Side-chain substitutions in a minibinder against a molluscan UspA domain-containing protein

An exposed strand edge beside a helical surface poses two chemical problems at once. The strand's backbone needs hydrogen-bond partners in the proper register, while the helices present greasy and charged side chains that must be covered without stranding a charge away from water. An 80-residue minibinder faced such a site on a UspA domain-containing protein from Mollusca.

The target sequence, possibly one domain of the protein: MANTSPASVIAPSTRTVIIGVDDSCFSEYAFNFYLTHVRKTGDNIVLVHVPEFHGVIQAPAMLTDPGVVHELVKEEEIRTRQLVHKYSEKMKQFGLGGKMKQMTGKVGESIIETSRAEHADLIIVGTRGMSKVRRTFLGSVSDYLVHHANVPVLVCRHKEFDAQHDRVHHHHHHR

The starting binder sequence: NKNKGVILKPIELGEFDFGNKIGHIKFIIDADVKVDGKLHKFRLEDELKFPYKTVEEAVKTVIEFYLELYFKALEIIKKM

Predicted starting complex, target first:
Amino acid sequence: MANTSPASVIAPSTRTVIIGVDDSCFSEYAFNFYLTHVRKTGDNIVLVHVPEFHGVIQAPAMLTDPGVVHELVKEEEIRTRQLVHKYSEKMKQFGLGGKMKQMTGKVGESIIETSRAEHADLIIVGTRGMSKVRRTFLGSVSDYLVHHANVPVLVCRHKEFDAQHDRVHHHHHHR
Amino acid sequence: NKNKGVILKPIELGEFDFGNKIGHIKFIIDADVKVDGKLHKFRLEDELKFPYKTVEEAVKTVIEFYLELYFKALEIIKKM
């Protein structure tokens, strides 16, 4: 009974994993944690990015000057291209199958909606970096996911990144 | 000015399949437009599915598609 791999009968992926991504080190840590500790062969990865827009979506000034609109959209193109390219290359480098989705709206709600639409089995996010609004936003996305997700949620806390953040915070307040 | 203070509320659903290199984007542009003191709901949507060779190309295609729809919406609203 020499058991060569039944590679010829390997089924398609049976697990869909949502990973929330942005341009932060916390998000990148969550992706690397998946690669190292969570990954199963054949996983279908859906990366979810919710851009932080200040000008394109909600600025009344966009209704008055086409040149301003073009400039704001070009700035967003640069950021979007950098992030999409980064994760496209990471997926290729590690032989991962999947796609990246960009969504408008609140990060937590977007991740939940994607999880339901894609029939996800697991959601992975970092502790920070899904929003850059003040340092007081820590945990709000993960808190939302815990309350509304119907699948396991993995929140990846990085010892060094989060420790450095906490140390800088303590120094600032105690000096 | 009937367009003064109008805020467009775009909704974007974008998808970039890295394996088969197909992009799929849907934009929905909503707005509440005040005409003669009465609030009217405006909605314009469009959808594009396209092959691409590089992510750079795909992102440019999405941006150009969004800009075209956005300014089309503005033109229609100006005539309301």

All structures and outcomes here were computed, so each change in binding is a prediction rather than a measurement.

In the starting model, the binder's first strand and the following loop ran along the target from Gly98 to Gln102, and the binder's first helix lay across the target's helical surface from Pro66 to His85. Each step made one or two substitutions in the parent sequence, meaning the best design up to that point, and was judged against it.

The first step was N3E+F18W, both in binder loops. This mutant was predicted to bind far less avidly than the parent sequence. Binder Asn3 had no stable contact, but Phe18 had nestled among target Val84, Ser88, Met91, Lys99 and Met100, with a backbone hydrogen bond to Gly98. The variant could not be placed reliably on the target. Tryptophan may have been too large for that pocket, although its effect was not separated from that of N3E.

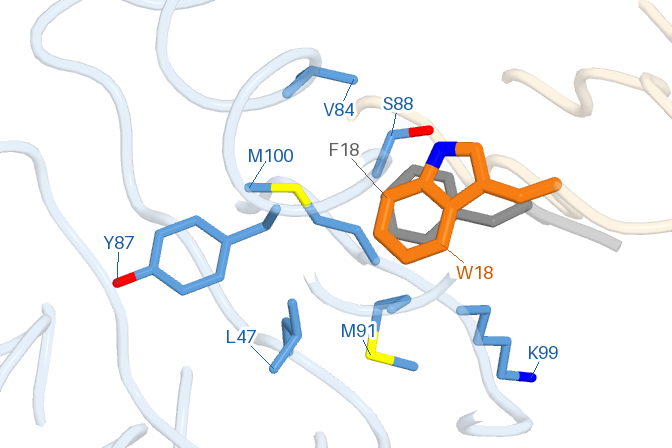
Binder substitution F18W, with the old side chain gray, the new one orange, and target Leu47, Val84, Tyr87, Ser88, Met91, Lys99 and Met100 blue. Only one of the repeated predictions is pictured each time, with dashes for its possible hydrogen bonds; a bond that most other predictions lack is treated as absent in the text.

Next came E56P, early in the binder's first helix. The bottom line was much poorer predicted binding. Binder Glu56 had rested against target Arg81, and with proline no convincing complex emerged. The substitution removed a negative charge beside a positive one and constrained the backbone, and either could have mattered.

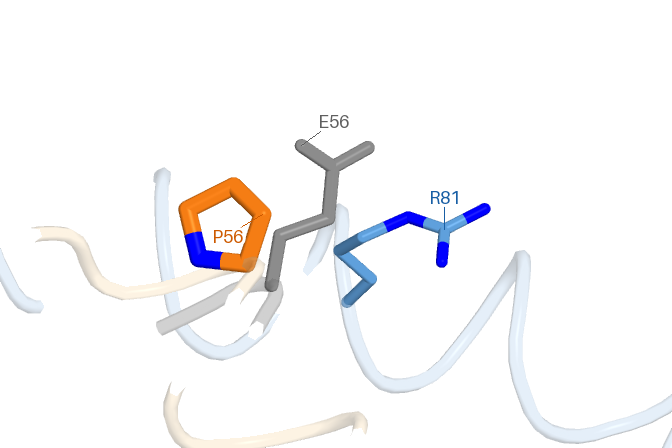
Binder substitution E56P beside target Arg81.

With G14I applied to the binder's first strand, predicted binding went up sharply. Ile14 kept glycine's backbone hydrogen bond to target Gln102, and the gains appeared elsewhere: binder Glu15 formed a salt bridge with target Lys101, binder Phe18 reached target Tyr87, and binder Tyr70 hydrogen-bonded to the backbone of target Leu63. Glycine is flexible, whereas beta-branched isoleucine favors an extended backbone, so the substitution probably steadied the pairing strand. This variant became the parent sequence.

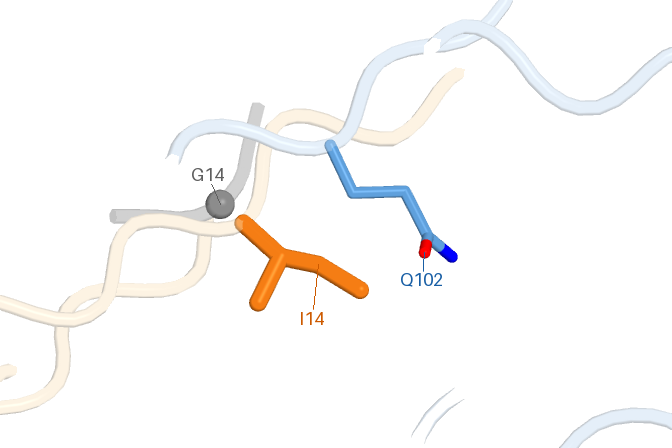
Binder substitution G14I beside target Gln102.

The F18I mutant, altered in the loop after that strand, was expected to bind much less avidly than the parent sequence. Binder Ile18 still touched target Ser88 and Met91 and kept the backbone bond to Gly98, but gave up Val84, Tyr87, Lys99 and Met100. The bond from binder Tyr70 to target Leu63 also disappeared. Being hydrophobic was apparently not enough, as the shorter, branched side chain did not span the pocket like a flat ring.

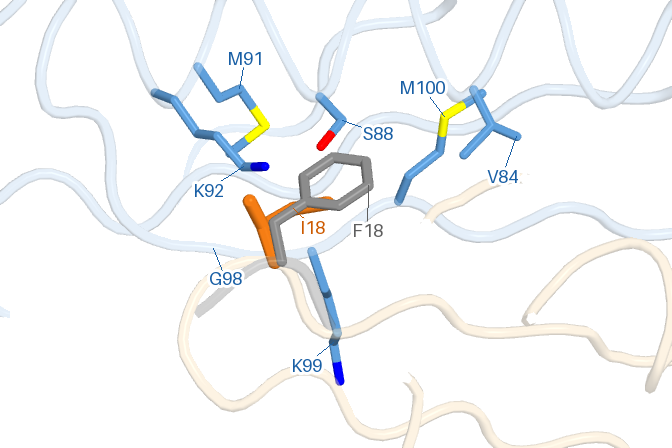
Binder substitution F18I with target Val84, Ser88, Met91, Lys92, Gly98, Lys99 and Met100.

For L8W+I14H, both in the first strand, the computed verdict was far poorer binding. Binder Leu8 had grazed target Leu63, while Trp8 found no lasting partner. Binder His14 kept the backbone bond to target Gln102 and added packing and another hydrogen bond there, though binder Tyr70 lost its bond to target Leu63. Extra local contacts thus did not guarantee a better design. Losing isoleucine's strand preference may have hurt, but so may the bulky tryptophan.

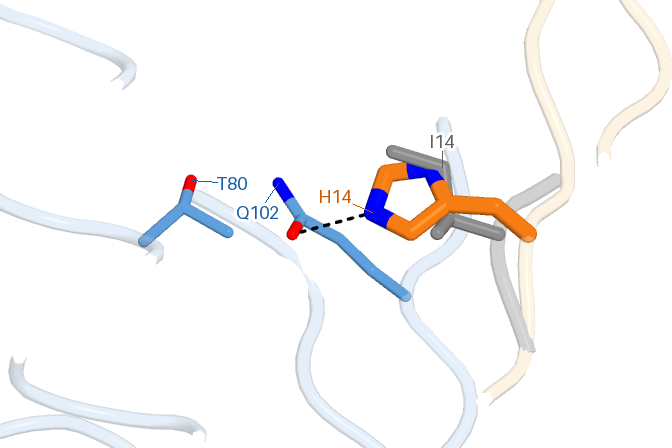
Binder substitution I14H with target Thr80 and Gln102.

When E12G+K60Q was applied to the strand and helix respectively, modelled binding went down. Binder Gly12 retained the backbone hydrogen bonds to target Thr104 but lost glutamate's packing against it, and Gln60, like Lys60, only brushed target Glu77. The pair lost ground despite removing a negative charge near target Glu76. A looser, less well packed strand is a plausible cause, although neither substitution was tested alone.

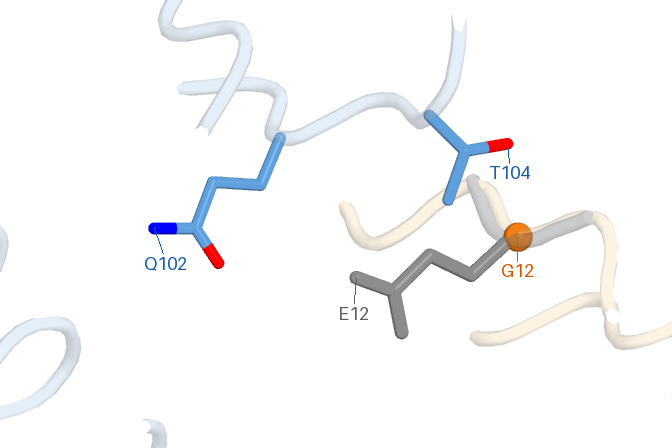
Binder substitution E12G with target Gln102 and Thr104.

The F16Y+F71L mutant was predicted to bind about as well as the parent sequence. On the binder's strand, Tyr16 preserved the packing on target Val84 and the backbone bond to Met100, and added packing and a hydrogen bond with Gln102. On the binder's helix, Leu71 covered target Pro66, Val69 and His70, as phenylalanine had. Some packing was gained elsewhere, while binder Tyr70 lost its bond to target Leu63. These conservative substitutions seemed tolerated together but were not carried forward.

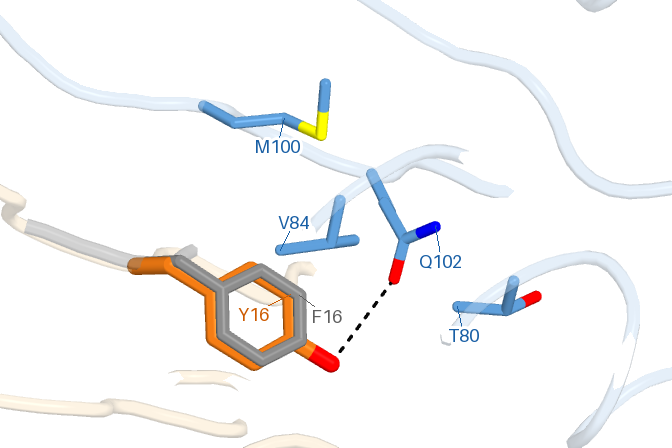
Binder substitution F16Y with target Thr80, Val84, Met100 and Gln102.

The following step paired strand and helix substitutions in I14N+E56H, and the prediction came down to much poorer binding. Binder Ile14 had paired with target Gln102 and binder Glu56 had leaned on target Arg81, but the variant had no dependable bound arrangement. Asparagine favors strands less than isoleucine does, and histidine lacks glutamate's negative charge. This step could not apportion the loss between them.

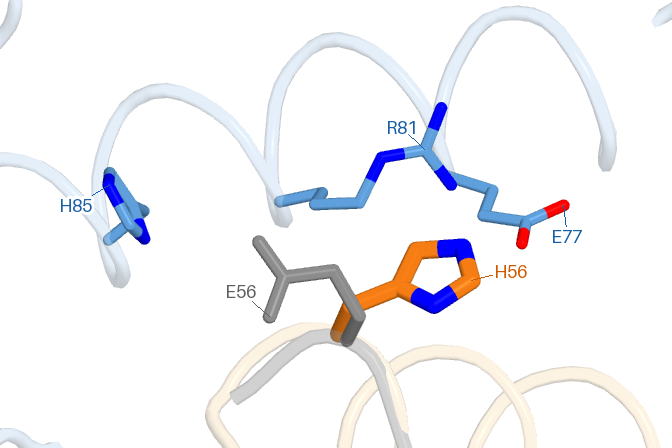
Binder substitution E56H, overlaid on the parent sequence's pose, with target Glu77, Arg81 and His85.

With F16V+F18E applied to the strand and adjoining loop, expected binding fell steeply. Both binder phenylalanines had contacted target Val84 and Met100, and without them the binder's position was uncertain. Valine offers less surface than a ring, and glutamate would bring a charge into a largely nonpolar pocket, so both could have contributed.

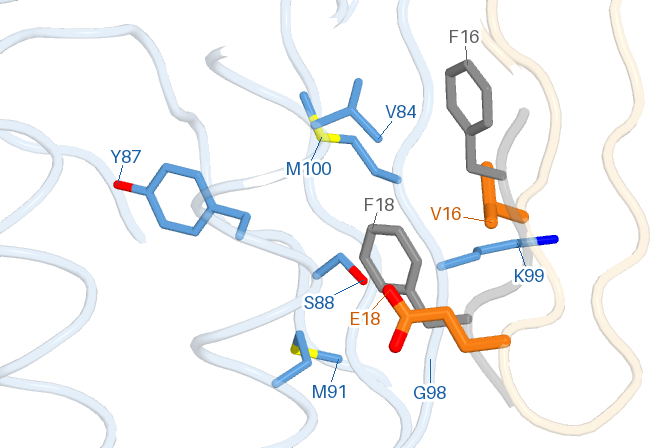
Binder substitutions F16V+F18E, overlaid on the parent sequence's pose, with target Val84, Tyr87, Ser88, Met91, Gly98, Lys99 and Met100.

The single helix mutant E56H was computed to bind far less avidly than the parent sequence. Binder His56 still lay against target Arg81 and even hydrogen-bonded to it, while the bond from binder Tyr70 to target Leu63 was lost. These contacts hardly explain so large a drop. One inference is that glutamate's charge suited the surroundings of the arginine in a way that a mostly neutral ring could not.

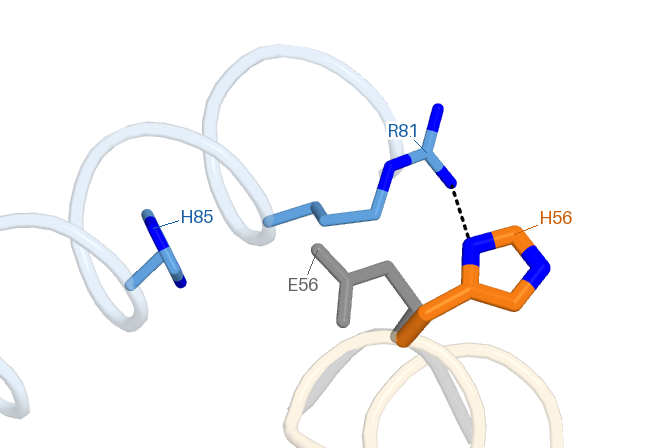
Binder substitution E56H with target Arg81 and His85.

The bottom line on I11K+K60S was improved predicted binding. On the binder's strand, Lys11 settled against target Thr104, which isoleucine had only skimmed. On the helix, binder Ser60 hydrogen-bonded to target Arg81, whereas lysine had made glancing contact with target Glu77. A small hydroxyl plausibly suits an arginine neighbor better than another positive charge, though the credit belongs to the pair. The gain came despite lost contacts from binder Glu12, Phe18 and Tyr70 to target Thr104, Tyr87 and Leu63, respectively. Both substitutions entered the parent sequence.

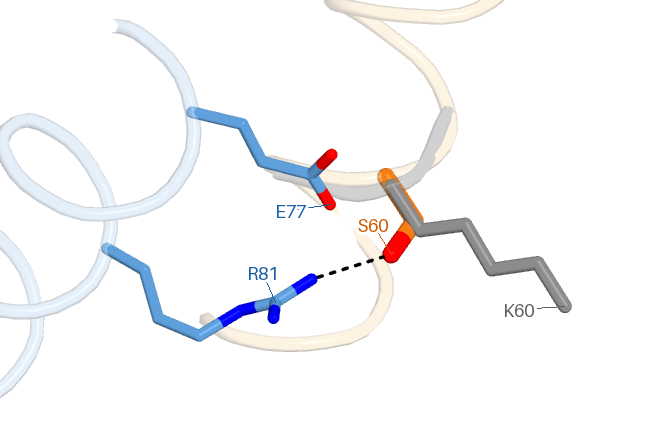
Binder substitution K60S with target Glu77 and Arg81.

When F18Y+E56M was introduced into the loop and helix, predicted binding dropped a long way. Binder Phe18 had filled its pocket, and binder Glu56 had contacted target Arg81 and, by now, hydrogen-bonded to target His85. No trustworthy complex was obtained for the variant. A hydroxyl might crowd the pocket or go unpaired there, and methionine lacks glutamate's carboxylate, but their separate costs remained unknown.

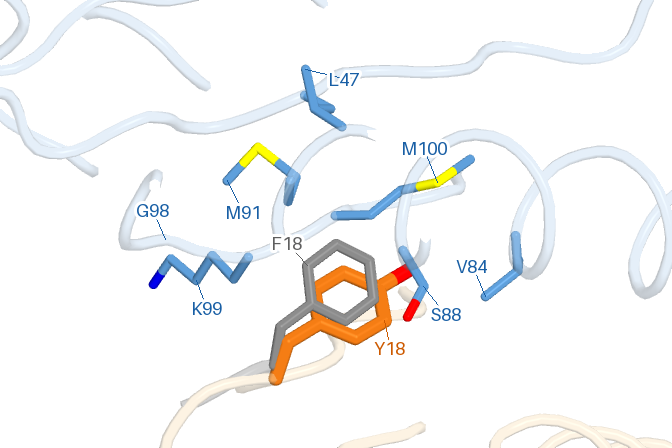
Binder substitution F18Y with target Leu47, Val84, Ser88, Met91, Gly98, Lys99 and Met100.

The G19D+I63A mutant was expected to bind more avidly than the parent sequence. In the binder's loop, Gly19 had scarcely reached target Gly98, whereas Asp19 hydrogen-bonded to its backbone and lay against target Gly97. In the helix, binder Ala63 kept isoleucine's contact with target Glu77 but let go of Val73. Farther away, binder Lys4 and Val6 gained backbone bonds to target Ala61 and Ala59, respectively, while binder Val55 left target His85. The added loop anchor, the smaller helix residue or both may have let the binder seat differently. Both were carried forward.

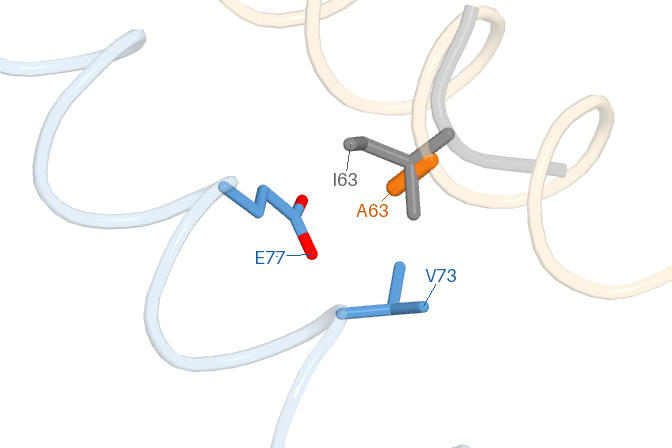
Binder substitution I63A with target Val73 and Glu77.

For K4W, in the binder's N-terminal loop, the forecast was essentially unaffected binding. Lys4 had packed against target Ala61 and paired with its backbone, while Trp4 only grazed target Pro60 and Ala61. Binder Val6 also lost packing on target Ala61, and binder Leu74 on target Asp65 and Pro66. These peripheral contacts apparently counted for little, and the parent sequence was retained.

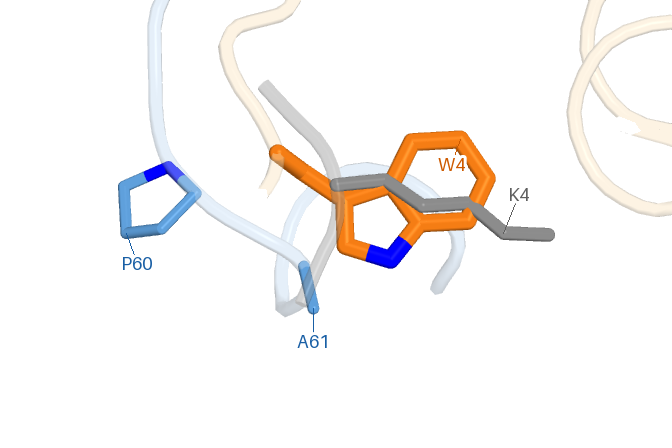
Binder substitution K4W with target Pro60 and Ala61.

With I7L applied to the first strand, computed binding stayed roughly flat. Binder Leu7 lay against target Gln58 just as isoleucine had, suggesting that either similarly sized hydrophobic side chain could serve. The substitution was not kept.

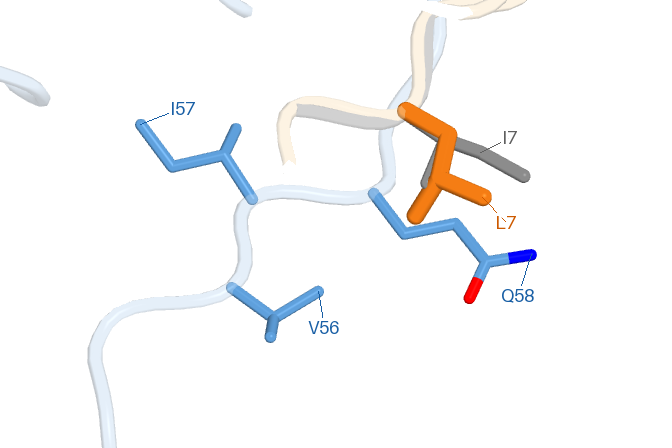
Binder substitution I7L with target Val56, Ile57 and Gln58.

The L13E+F71K mutant was predicted to bind much as the parent sequence did. On the strand, binder Glu13 preserved leucine's packing on target Met103 and added a salt bridge to target Lys101. On the helix, binder Lys71 abandoned phenylalanine's contacts with target Pro66 and Val69. Binder Lys4 and Val6 also lost their backbone bonds to the target. Gains and losses may have cancelled, and the pair was not adopted.

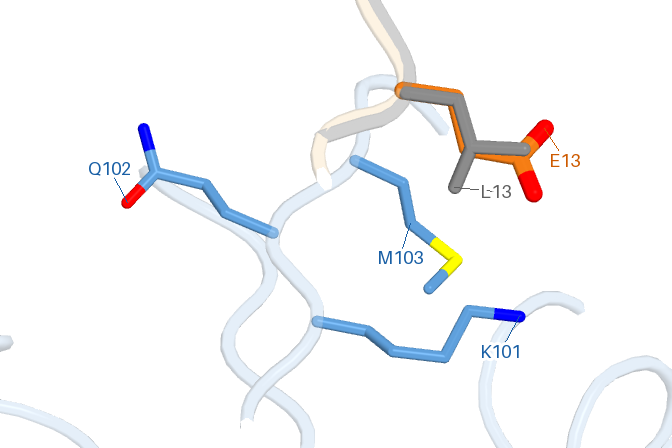
Binder substitution L13E with target Lys101, Gln102 and Met103.

The highest-ranked design in the series carried I11K+G14I+G19D+K60S+I63A. It was predicted to bind far better than the starting binder, with a confidently modelled interface.

Its sequence: NKNKGVILKPKELIEFDFDNKIGHIKFIIDADVKVDGKLHKFRLEDELKFPYKTVEEAVSTVAEFYLELYFKALEIIKKM

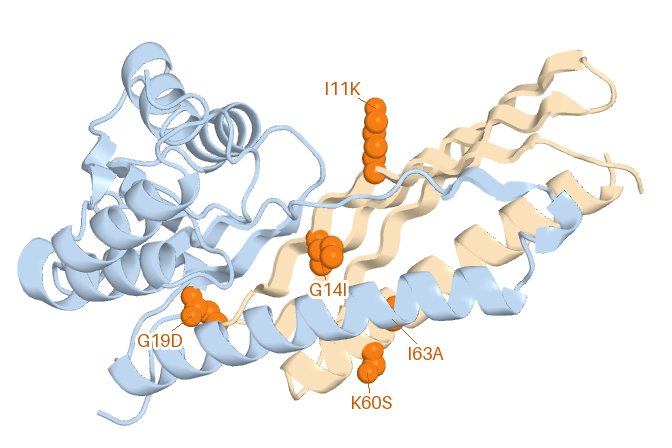
The whole final complex, with the target pale blue, the binder pale orange and the side chains that differ from the start as orange spheres.

Overall, the predictions favored a binder whose first strand and flanking loops paired with two stretches of target backbone, through binder positions 12 to 18 along target Thr104 to Gly98 and positions 4 to 8 along target Ala61 to Ile57. Strand-favoring isoleucine at binder position 14 gave the clearest single gain. Position 18 did best with phenylalanine in the pocket around target Val84, Met91 and Met100, while position 16 accepted phenylalanine or tyrosine.

On the binder's helix, the predictions favored glutamate at 56 near target Arg81 and His85. Serine at 60 was favored together with strand Lys11, and alanine at 63 together with loop Asp19. Binder Val55, Val59, Tyr66, Leu67, Tyr70 and Leu74 supplied hydrophobic packing but were never varied, and positions 4, 7, 13 and 71 tolerated the replacements tried. The predictions argued against glycine at 14, isoleucine at 18, and proline or histidine at 56. Less directly, from paired substitutions, they also argued against glycine at 12, polar residues at 14, and larger or charged side chains at 18.